Engineer: The target is an Hpt domain-containing protein from Oxynema, possibly just one domain of it: MFDFERLEEISGGDLEFQREILEAFLEDSRETLVRVRQSWQSQDAGAIADGAHQIKGSSSNVGASSIQKIALELESQAKQGNLTDTLACIEGLEEQLDGVSLFIRERLSA

The starting binder is a nanobody, numbered sequentially along its chain: EVQLVESGGGLVQAGGSLRLSCVASGITDGLELMAWYRQPPGNERDWVATIYDDFTSYADSVKGRFTVSRDNAKNTLYLQMNSLEPEDTATYYCWDYDREIWGQGTLVTVSS

In silico complex, binder last:
């Protein structure tokens, strides 16, 4: 799920900082994913690709490796105009973001 | 294409202050995850501070004396250094975690 070396690298081991940036990532990614799902319903491949690109970049920054991988696949499929499997990617991202919420509560809470 | 350029270094007396700048050129999508590092003479590069969006974290050795900030309109990262000590003498670098690029550095010398 996470690249823990990445989290440690960007934070100097500061758990409060790690929690803050992951909470911001979670909130922003969920908002983006709502828009991506709406764009999937309207078959707007460009908007799907843009949202996937945003999630891919932010997940890379915070070390959310599983999310980064799914977002990359979603972006690639949308750029090719292939919307057949993009719903599965969207649902996978929703599930993984729930996993981030659990990680914050269980590992980074005092 | 993307370059980071630090400036603002120089010679300062102990107890003094300096403000470093790191200007990013060739950037169109902002500076989300950035850091300052420093390399004392003859030593390895040490982490100083990280900024992600509006969140910051600092090395213990600089807490309360250094402040990192960012101006997104100018694609510029700042490091305000107060209460400088001779141990702060180093070449200071900015680092872009997303793009994995370093600036060329700016030398800060703190005299006693």
């Amino acid at each position: 799920m996470f690249d823990f070396e990445r989290l440690e690298e960007i934070s100097g081991g500061d758990l409060e900082f790690q929690r803050e940036i992951l909470e911001a990532f979670l909130e922003d990614s969920r908002e983006t994913l709502v828009r991506v799902r709406q764009s999937w319903q309207s078959q707007d491949a460009g908007a799907i690709a843009d949202g996937a690109h945003q999630i891919k970049g932010s997940s890379s920054n915070v070390g959310a490796s599983s999310i980064q991988k799914i977002a990359l696949e979603l972006e690639s499929q949308a750029k090719q105009g292939n919307l057949t499997d993009t719903l599965a990617c969207i649902e996978g991202l929703e599930e993984q973001l729930d996993g981030v919420s659990l990680f914050i509560r269980e590992r980074l809470s005092a | 294409e993307v370059q980071l350029v630090e400036s603002g270094g120089g010679l300062v007396q102990a107890g003094g202050s300096l403000r470093l700048s790191c200007v990013a050129s060739g950037i169109t999508d902002g500076l989300e995850l950035m850091a300052w590092y420093r390399q004392p003479p003859g030593n390895e590069r040490d982490w100083v501070a990280t900024i992600y969006d509006d969140f910051t974290s600092y090395a213990d050795s600089v807490k309360g004396r250094f402040t990192v900030s960012r101006d997104n309109a100018k694609n510029t990262l700042y490091l305000q250094m107060n209460s400088l000590e001779p141990e702060d003498t180093a070449t200071y670098y900015c680092w872009d975690y997303d793009r994995e690029i370093w600036g060329q550095g700016t030398l800060v010398t703190v005299s006693s």

Where do they meet?

Analyst: The site comprises target R6, E9, I10, S11, F17, E20, I21, A24, N61 and V62 in helices, plus G12 and D14 in loops. Every structure and mutation effect here is computed rather than measured. Each round is compared with the reference, the best design so far.

Engineer: In the binder's CDR2, Y52 contacts target F17, I21 and V62. In CDR3, Y97 lies against target R6, E9 and I10, with hydrogen bonds involving backbone to R6 and E9. Is Y52F+Y97R predicted to be deleterious to binding?

Analyst: Yes, severely, and no reliable pose emerges. Losing a hydroxyl at 52 or putting a positive charge near target R6 could be responsible.

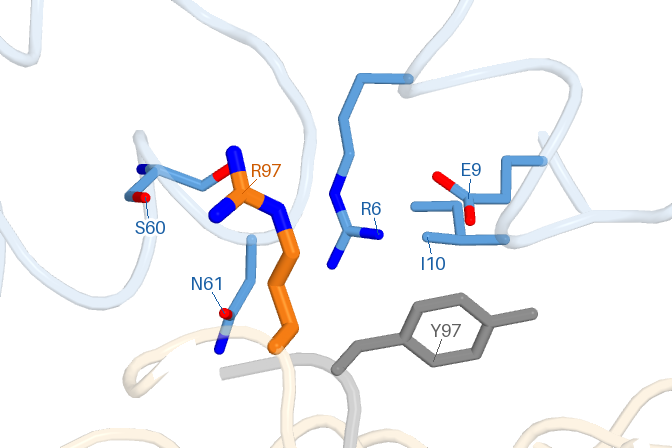
Y97R beside target R6, E9 and I10, with the old side chain gray, the new one orange and target residues blue. These views use one predicted model apiece and draw its polar contacts as dashes; some don't hold up in repeat predictions, and the text doesn't count them.

Engineer: Binder E32, in CDR1, grazes target N61. Binder T50, in CDR2, contacts I10 and F17 and hydrogen-bonds to the I10 backbone. My colleague expects E32D+T50V to bind more poorly. Do you?

Analyst: Yes, the prediction is far poorer, with the placement uncertain. Valine matches threonine's shape but lacks its hydroxyl, a plausible cost, though the shorter acid at 32 may contribute.

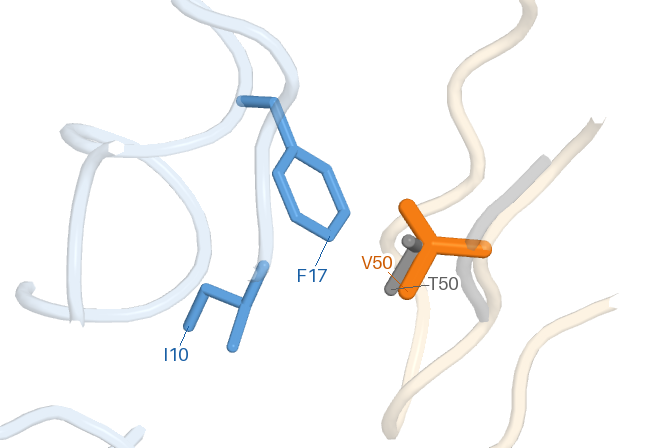
T50V near target I10 and F17, overlaid on the earlier pose.

Engineer: Binder L33, in CDR1, rests on target I10 and N61, and binder F55, in CDR2, on F17, E20 and I21. Does L33G+F55I weaken the modelled interaction?

Analyst: Yes, greatly, leaving no dependable pose. Glycine removes a whole side chain from I10 and isoleucine replaces a ring; this pair cannot separate their effects.

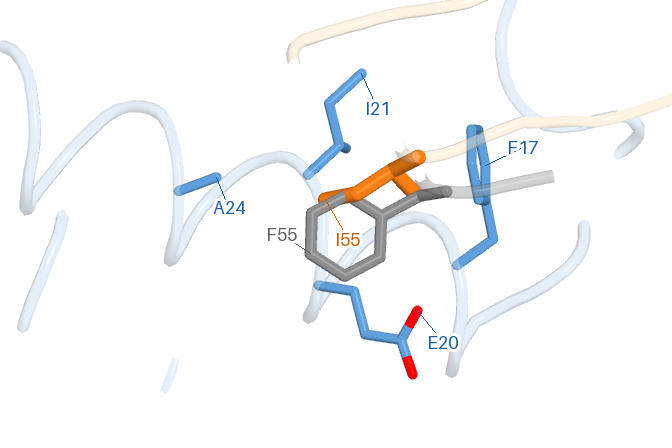
F55I beside target F17, E20 and I21.

Engineer: Binder L33 and T50 both touch target I10. Does L33Q+T50W undermine what the reference does well?

Analyst: Yes, predicted binding falls sharply and the docking is unclear. Glutamine brings polarity to a greasy contact, while tryptophan probably crowds threonine's space.

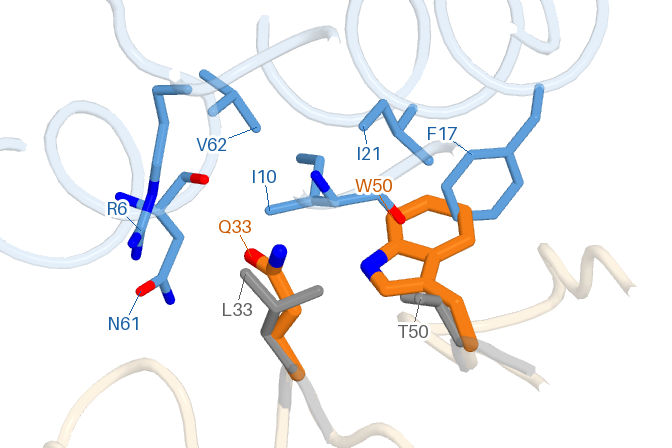
T50W and L33Q near target I10, F17 and N61, overlaid on the earlier pose.

Engineer: Y52D+Y97I replaces the binder tyrosines on target I21 and I10. Is it expected to enhance or reduce affinity?

Analyst: To reduce it greatly, with no trustworthy pose. Burying aspartate against I21 and V62 is probably costly, and isoleucine lacks the ring's reach.

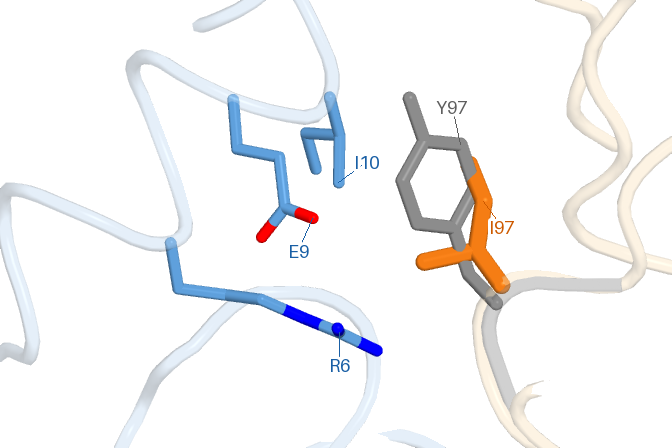
Y97I near target R6, E9 and I10, overlaid on the earlier pose.

Engineer: Binder S57, in CDR2, hydrogen-bonds to target D14 and the S11 backbone, and touches F17. Is S57K+Y97I, which also changes the ring on I10, deleterious?

Analyst: Yes, heavily so in the prediction, and the pose is unresolved. Lysine could pair with D14 but may be too long here. Y97I is equally suspect.

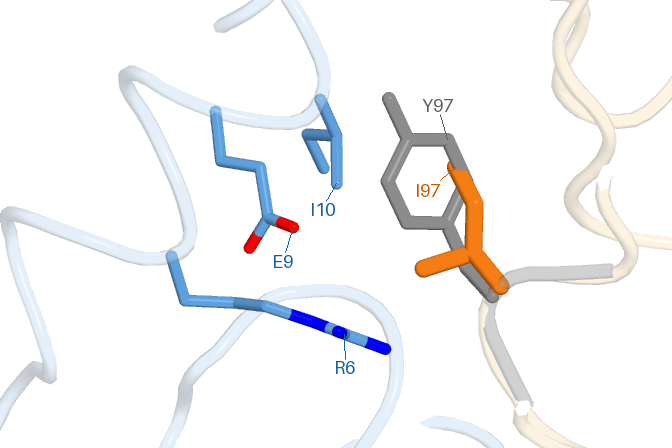
Y97I beside target R6, E9 and I10, superposed on the earlier pose.

Engineer: F55L+Y97R changes the binder rings on target F17 and I10. Is my colleague right to expect poorer binding?

Analyst: Yes, it is predicted to be worse, though less drastically than the earlier variants. No firm pose appears. Leucine preserves hydrophobic character, so arginine seems the likelier problem.

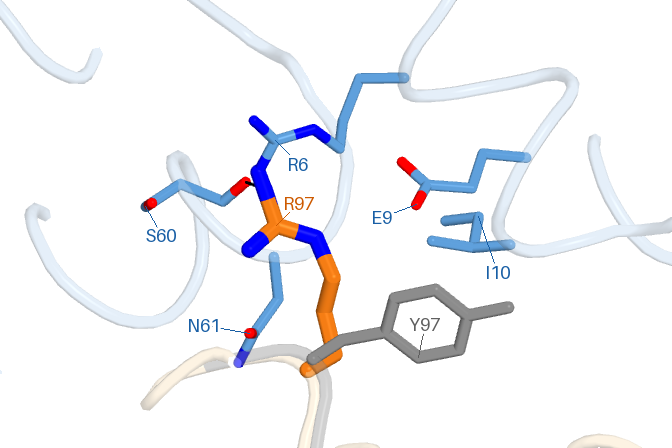
Y97R with target R6, E9, I10 and N61.

Engineer: Does L33T+Y97V, altering two binder contacts with target I10, weaken the interaction?

Analyst: Yes, the computed loss is large, and the binder finds no clear position. Both side chains shrink, probably leaving I10 poorly covered.

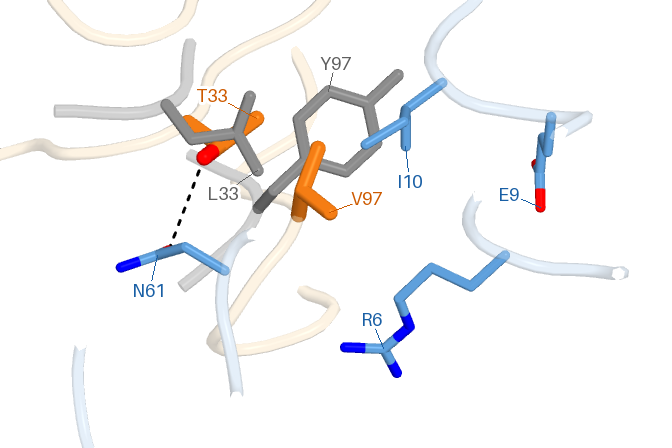
Y97V and L33T around target R6, E9, I10 and N61.

Engineer: Binder F55 and S57 share target F17. Does F55S+S57H undermine that arrangement?

Analyst: Yes, predicted binding is plainly worse, without a convincing pose. Serine offers little hydrophobic surface, and histidine may be too bulky beside D14.

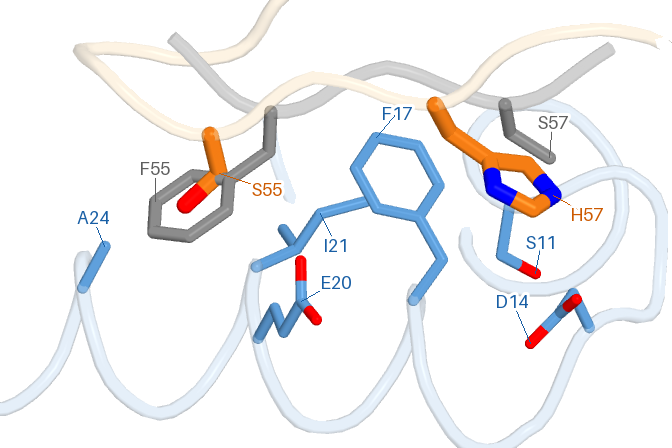
S57H and F55S near target D14, F17 and I21.

Engineer: Binder D98, in CDR3, touches target N61, as does L33. Should L33S+D98L enhance or reduce affinity?

Analyst: A large reduction is expected, with the geometry uncertain. Any new leucine contact apparently cannot offset what is lost at 33 or 98.

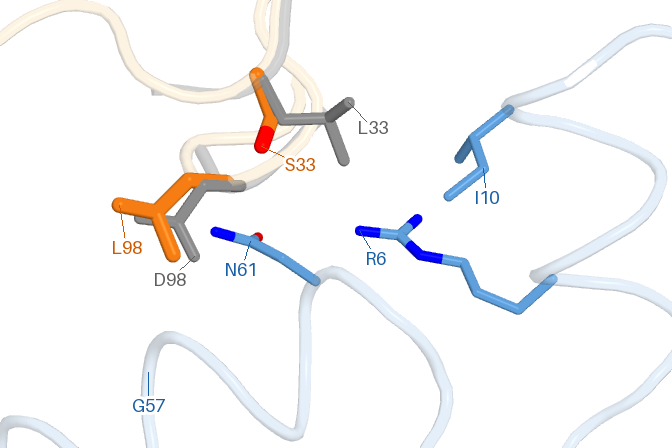
D98L and L33S near target I10 and N61, overlaid on the earlier pose.

Engineer: Binder T56 only brushes target F17, while F55 lies against it. Is F55R+T56Q deleterious?

Analyst: Yes, strongly in the prediction, and no credible pose forms. Arginine might reach E20, but its charge probably suits F17 and I21 poorly.

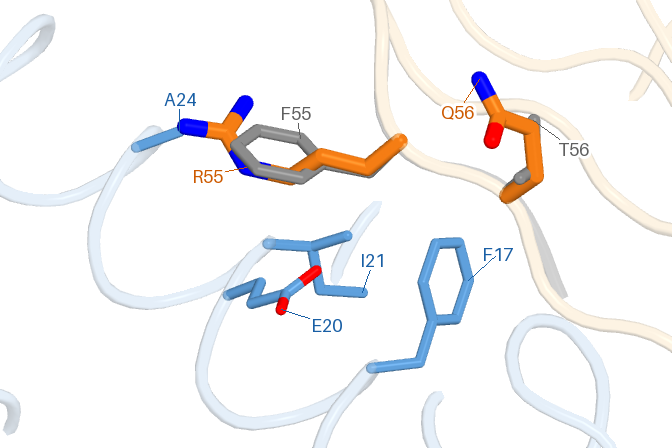
F55R and T56Q near target F17, E20 and I21.

Engineer: S57V+D98E changes the binder's hydrogen-bond partner for target S11 and D14, and its acid beside N61. My colleague expects poorer binding. Your opinion?

Analyst: No, it is predicted to bind more strongly and becomes the reference. V57 nestles against S11, D14 and F17 without hydrogen bonds, E98 just skims R6 and N61, and binder Y52 loses contact with F17. Valine's compact packing may explain the gain, but neither mutation is isolated.

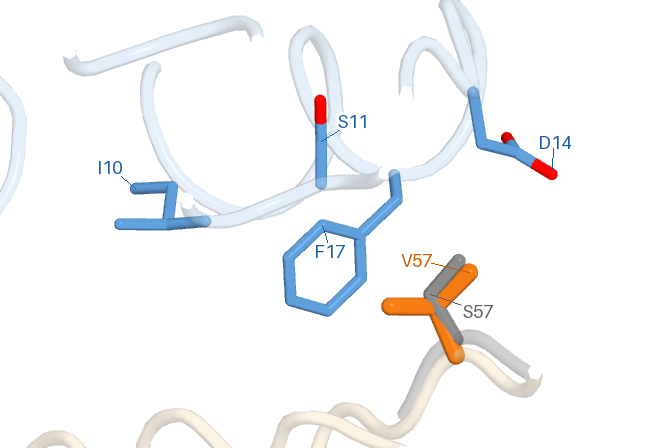
S57V beside target S11, D14 and F17.

Engineer: Binder Y52 now touches target I21 and V62. Y97 contacts R6, E9 and I10 and hydrogen-bonds to the E9 backbone. Does Y52F+Y97F weaken the interaction?

Analyst: Yes, the predicted drop is large and the pose unreliable. Only two hydroxyls are removed, and the contacts don't reveal which matters.

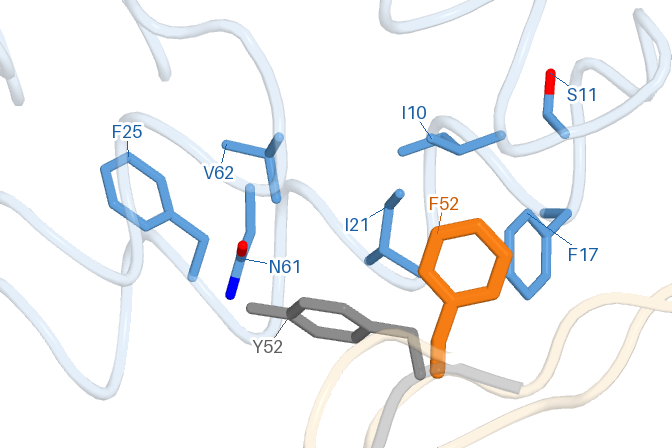
Y52F near target I21 and V62, overlaid on the earlier pose.

Engineer: Does L33D+Y97R, replacing two binder residues on target I10, undermine the reference?

Analyst: Yes, badly according to the prediction, with no settled pose. Two charges around a hydrophobic side chain are probably costly to bury.

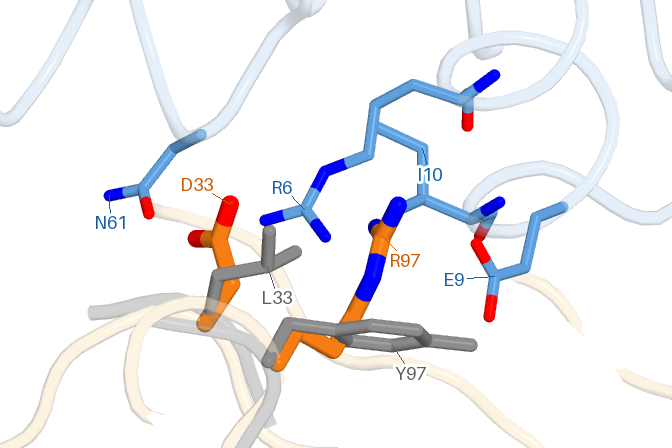
Y97R and L33D near target R6, I10 and N61, overlaid on the earlier pose.

Engineer: Binder L33 covers target I10 and N61, and Y52 covers I21 and V62. Is L33M+Y52W expected to enhance or reduce affinity?

Analyst: To reduce it greatly. The binder docks differently: M33 keeps only I10, while W52 spreads over I10, I21, N61 and V62. The larger ring may force that shift, so broader contact need not mean a better fit.

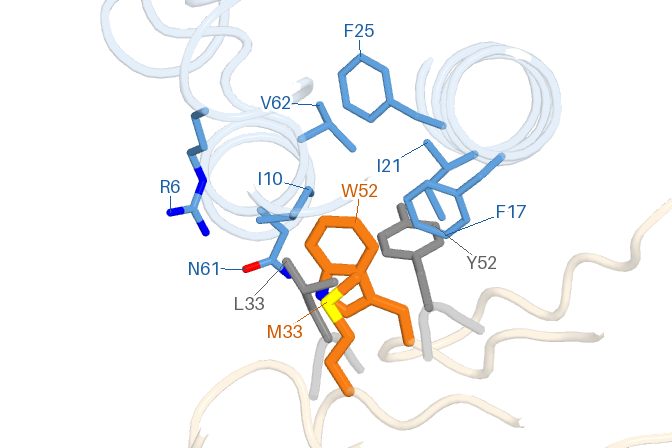
Y52W and L33M among target I10, I21, N61 and V62.

Engineer: Binder F55 now contacts target F17, E20, I21 and A24, while Y97 still bonds to the E9 backbone. Is F55I+Y97F deleterious?

Analyst: No, it is predicted to be advantageous and becomes the reference. I55 keeps all but A24, and F97 stays on R6, E9 and I10 without the hydrogen bond. The contacts don't explain the gain. In hindsight, L33G and Y52F look the likelier causes of the losses when these mutations appeared before.

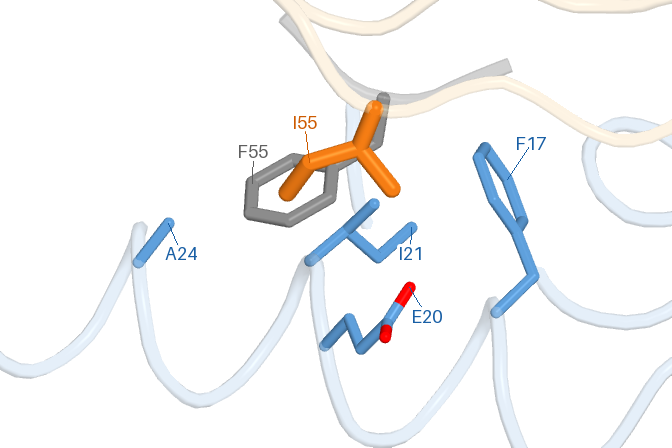
F55I beside target F17, E20, I21 and A24.

Engineer: Binder Y52 sits on target I21 and V62, and F97 on R6, E9 and I10. Does Y52L+F97Y bind more poorly, as my colleague thinks?

Analyst: Yes, far more poorly in the prediction. L52 trades V62 for N61, and Y97 touches I10 and F17, leaving R6 and E9. Tyrosine served at 97 before, so leucine's branched shape is the likelier cause.

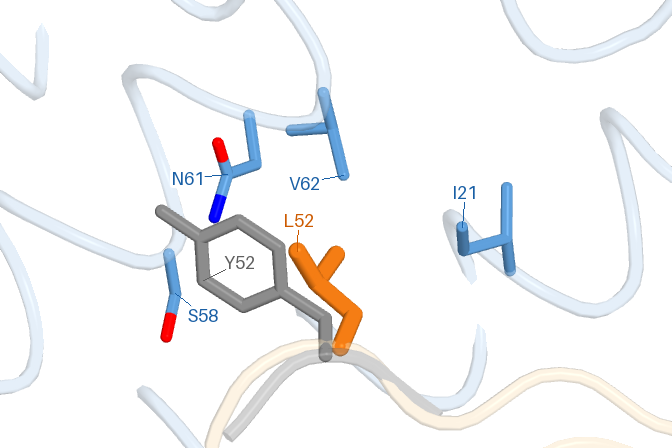
Y52L near target I21, N61 and V62, with the old binder overlaid on the new pose.

Engineer: Binder V57 touches target S11, D14 and F17, and Y52 still rests on I21 and V62. Does Y52M+V57T weaken the interaction?

Analyst: No, the modelled interaction tightens, making this the reference. M52 retains I21 and V62, perhaps because it can flex to fit. T57 keeps valine's contacts and regains a hydrogen bond to D14. Either mutation could supply the gain.

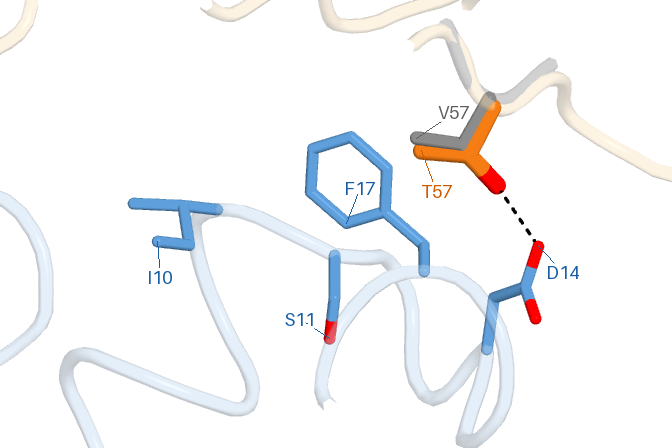
V57T beside target S11, D14 and F17.

Engineer: Which design is best overall?

Analyst: That one, carrying Y52M+F55I+S57T+Y97F+D98E. Its interface is confidently modelled and its predicted binding far exceeds the start's: EVQLVESGGGLVQAGGSLRLSCVASGITDGLELMAWYRQPPGNERDWVATIMDDITTYADSVKGRFTVSRDNAKNTLYLQMNSLEPEDTATYYCWDFEREIWGQGTLVTVSS

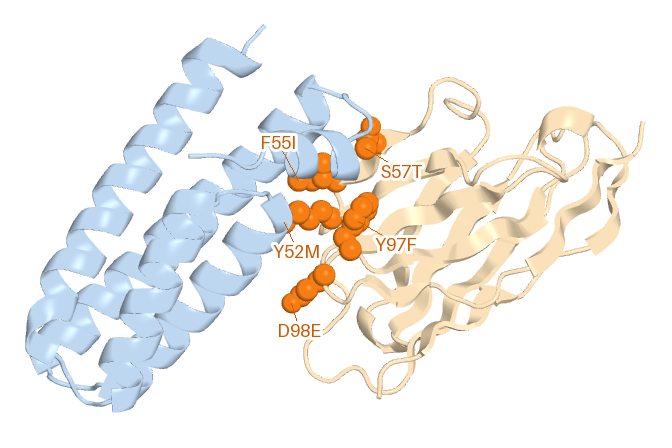
The final complex, with the target pale blue, the binder pale orange and side chains that differ from the start as orange spheres.

Engineer: What does this target want from a binder?

Analyst: The predictions favor hydrophobic cover for target I10, F17, I21 and V62, edged with hydrogen bonds. Around I10, they favor binder L33, an aromatic ring at 97, and T50 bonding to the target backbone. Binder 55 suits a hydrophobe such as isoleucine against F17 and I21. Binder 52 is selective: methionine and tyrosine serve, whereas variants with phenylalanine, leucine, tryptophan or aspartate fare much worse. Binder 57 suits a compact residue, with threonine both packing and bonding to D14. At the edges, binder framework W47 rests on target S11 and G12, and binder E32 hydrogen-bonds to N61.

The predictions disfavor charges at 33, 52, 55 or 97, shrinking 33, and bulk at 50 or 57. Since every mutation comes paired, these single-position preferences remain inferences.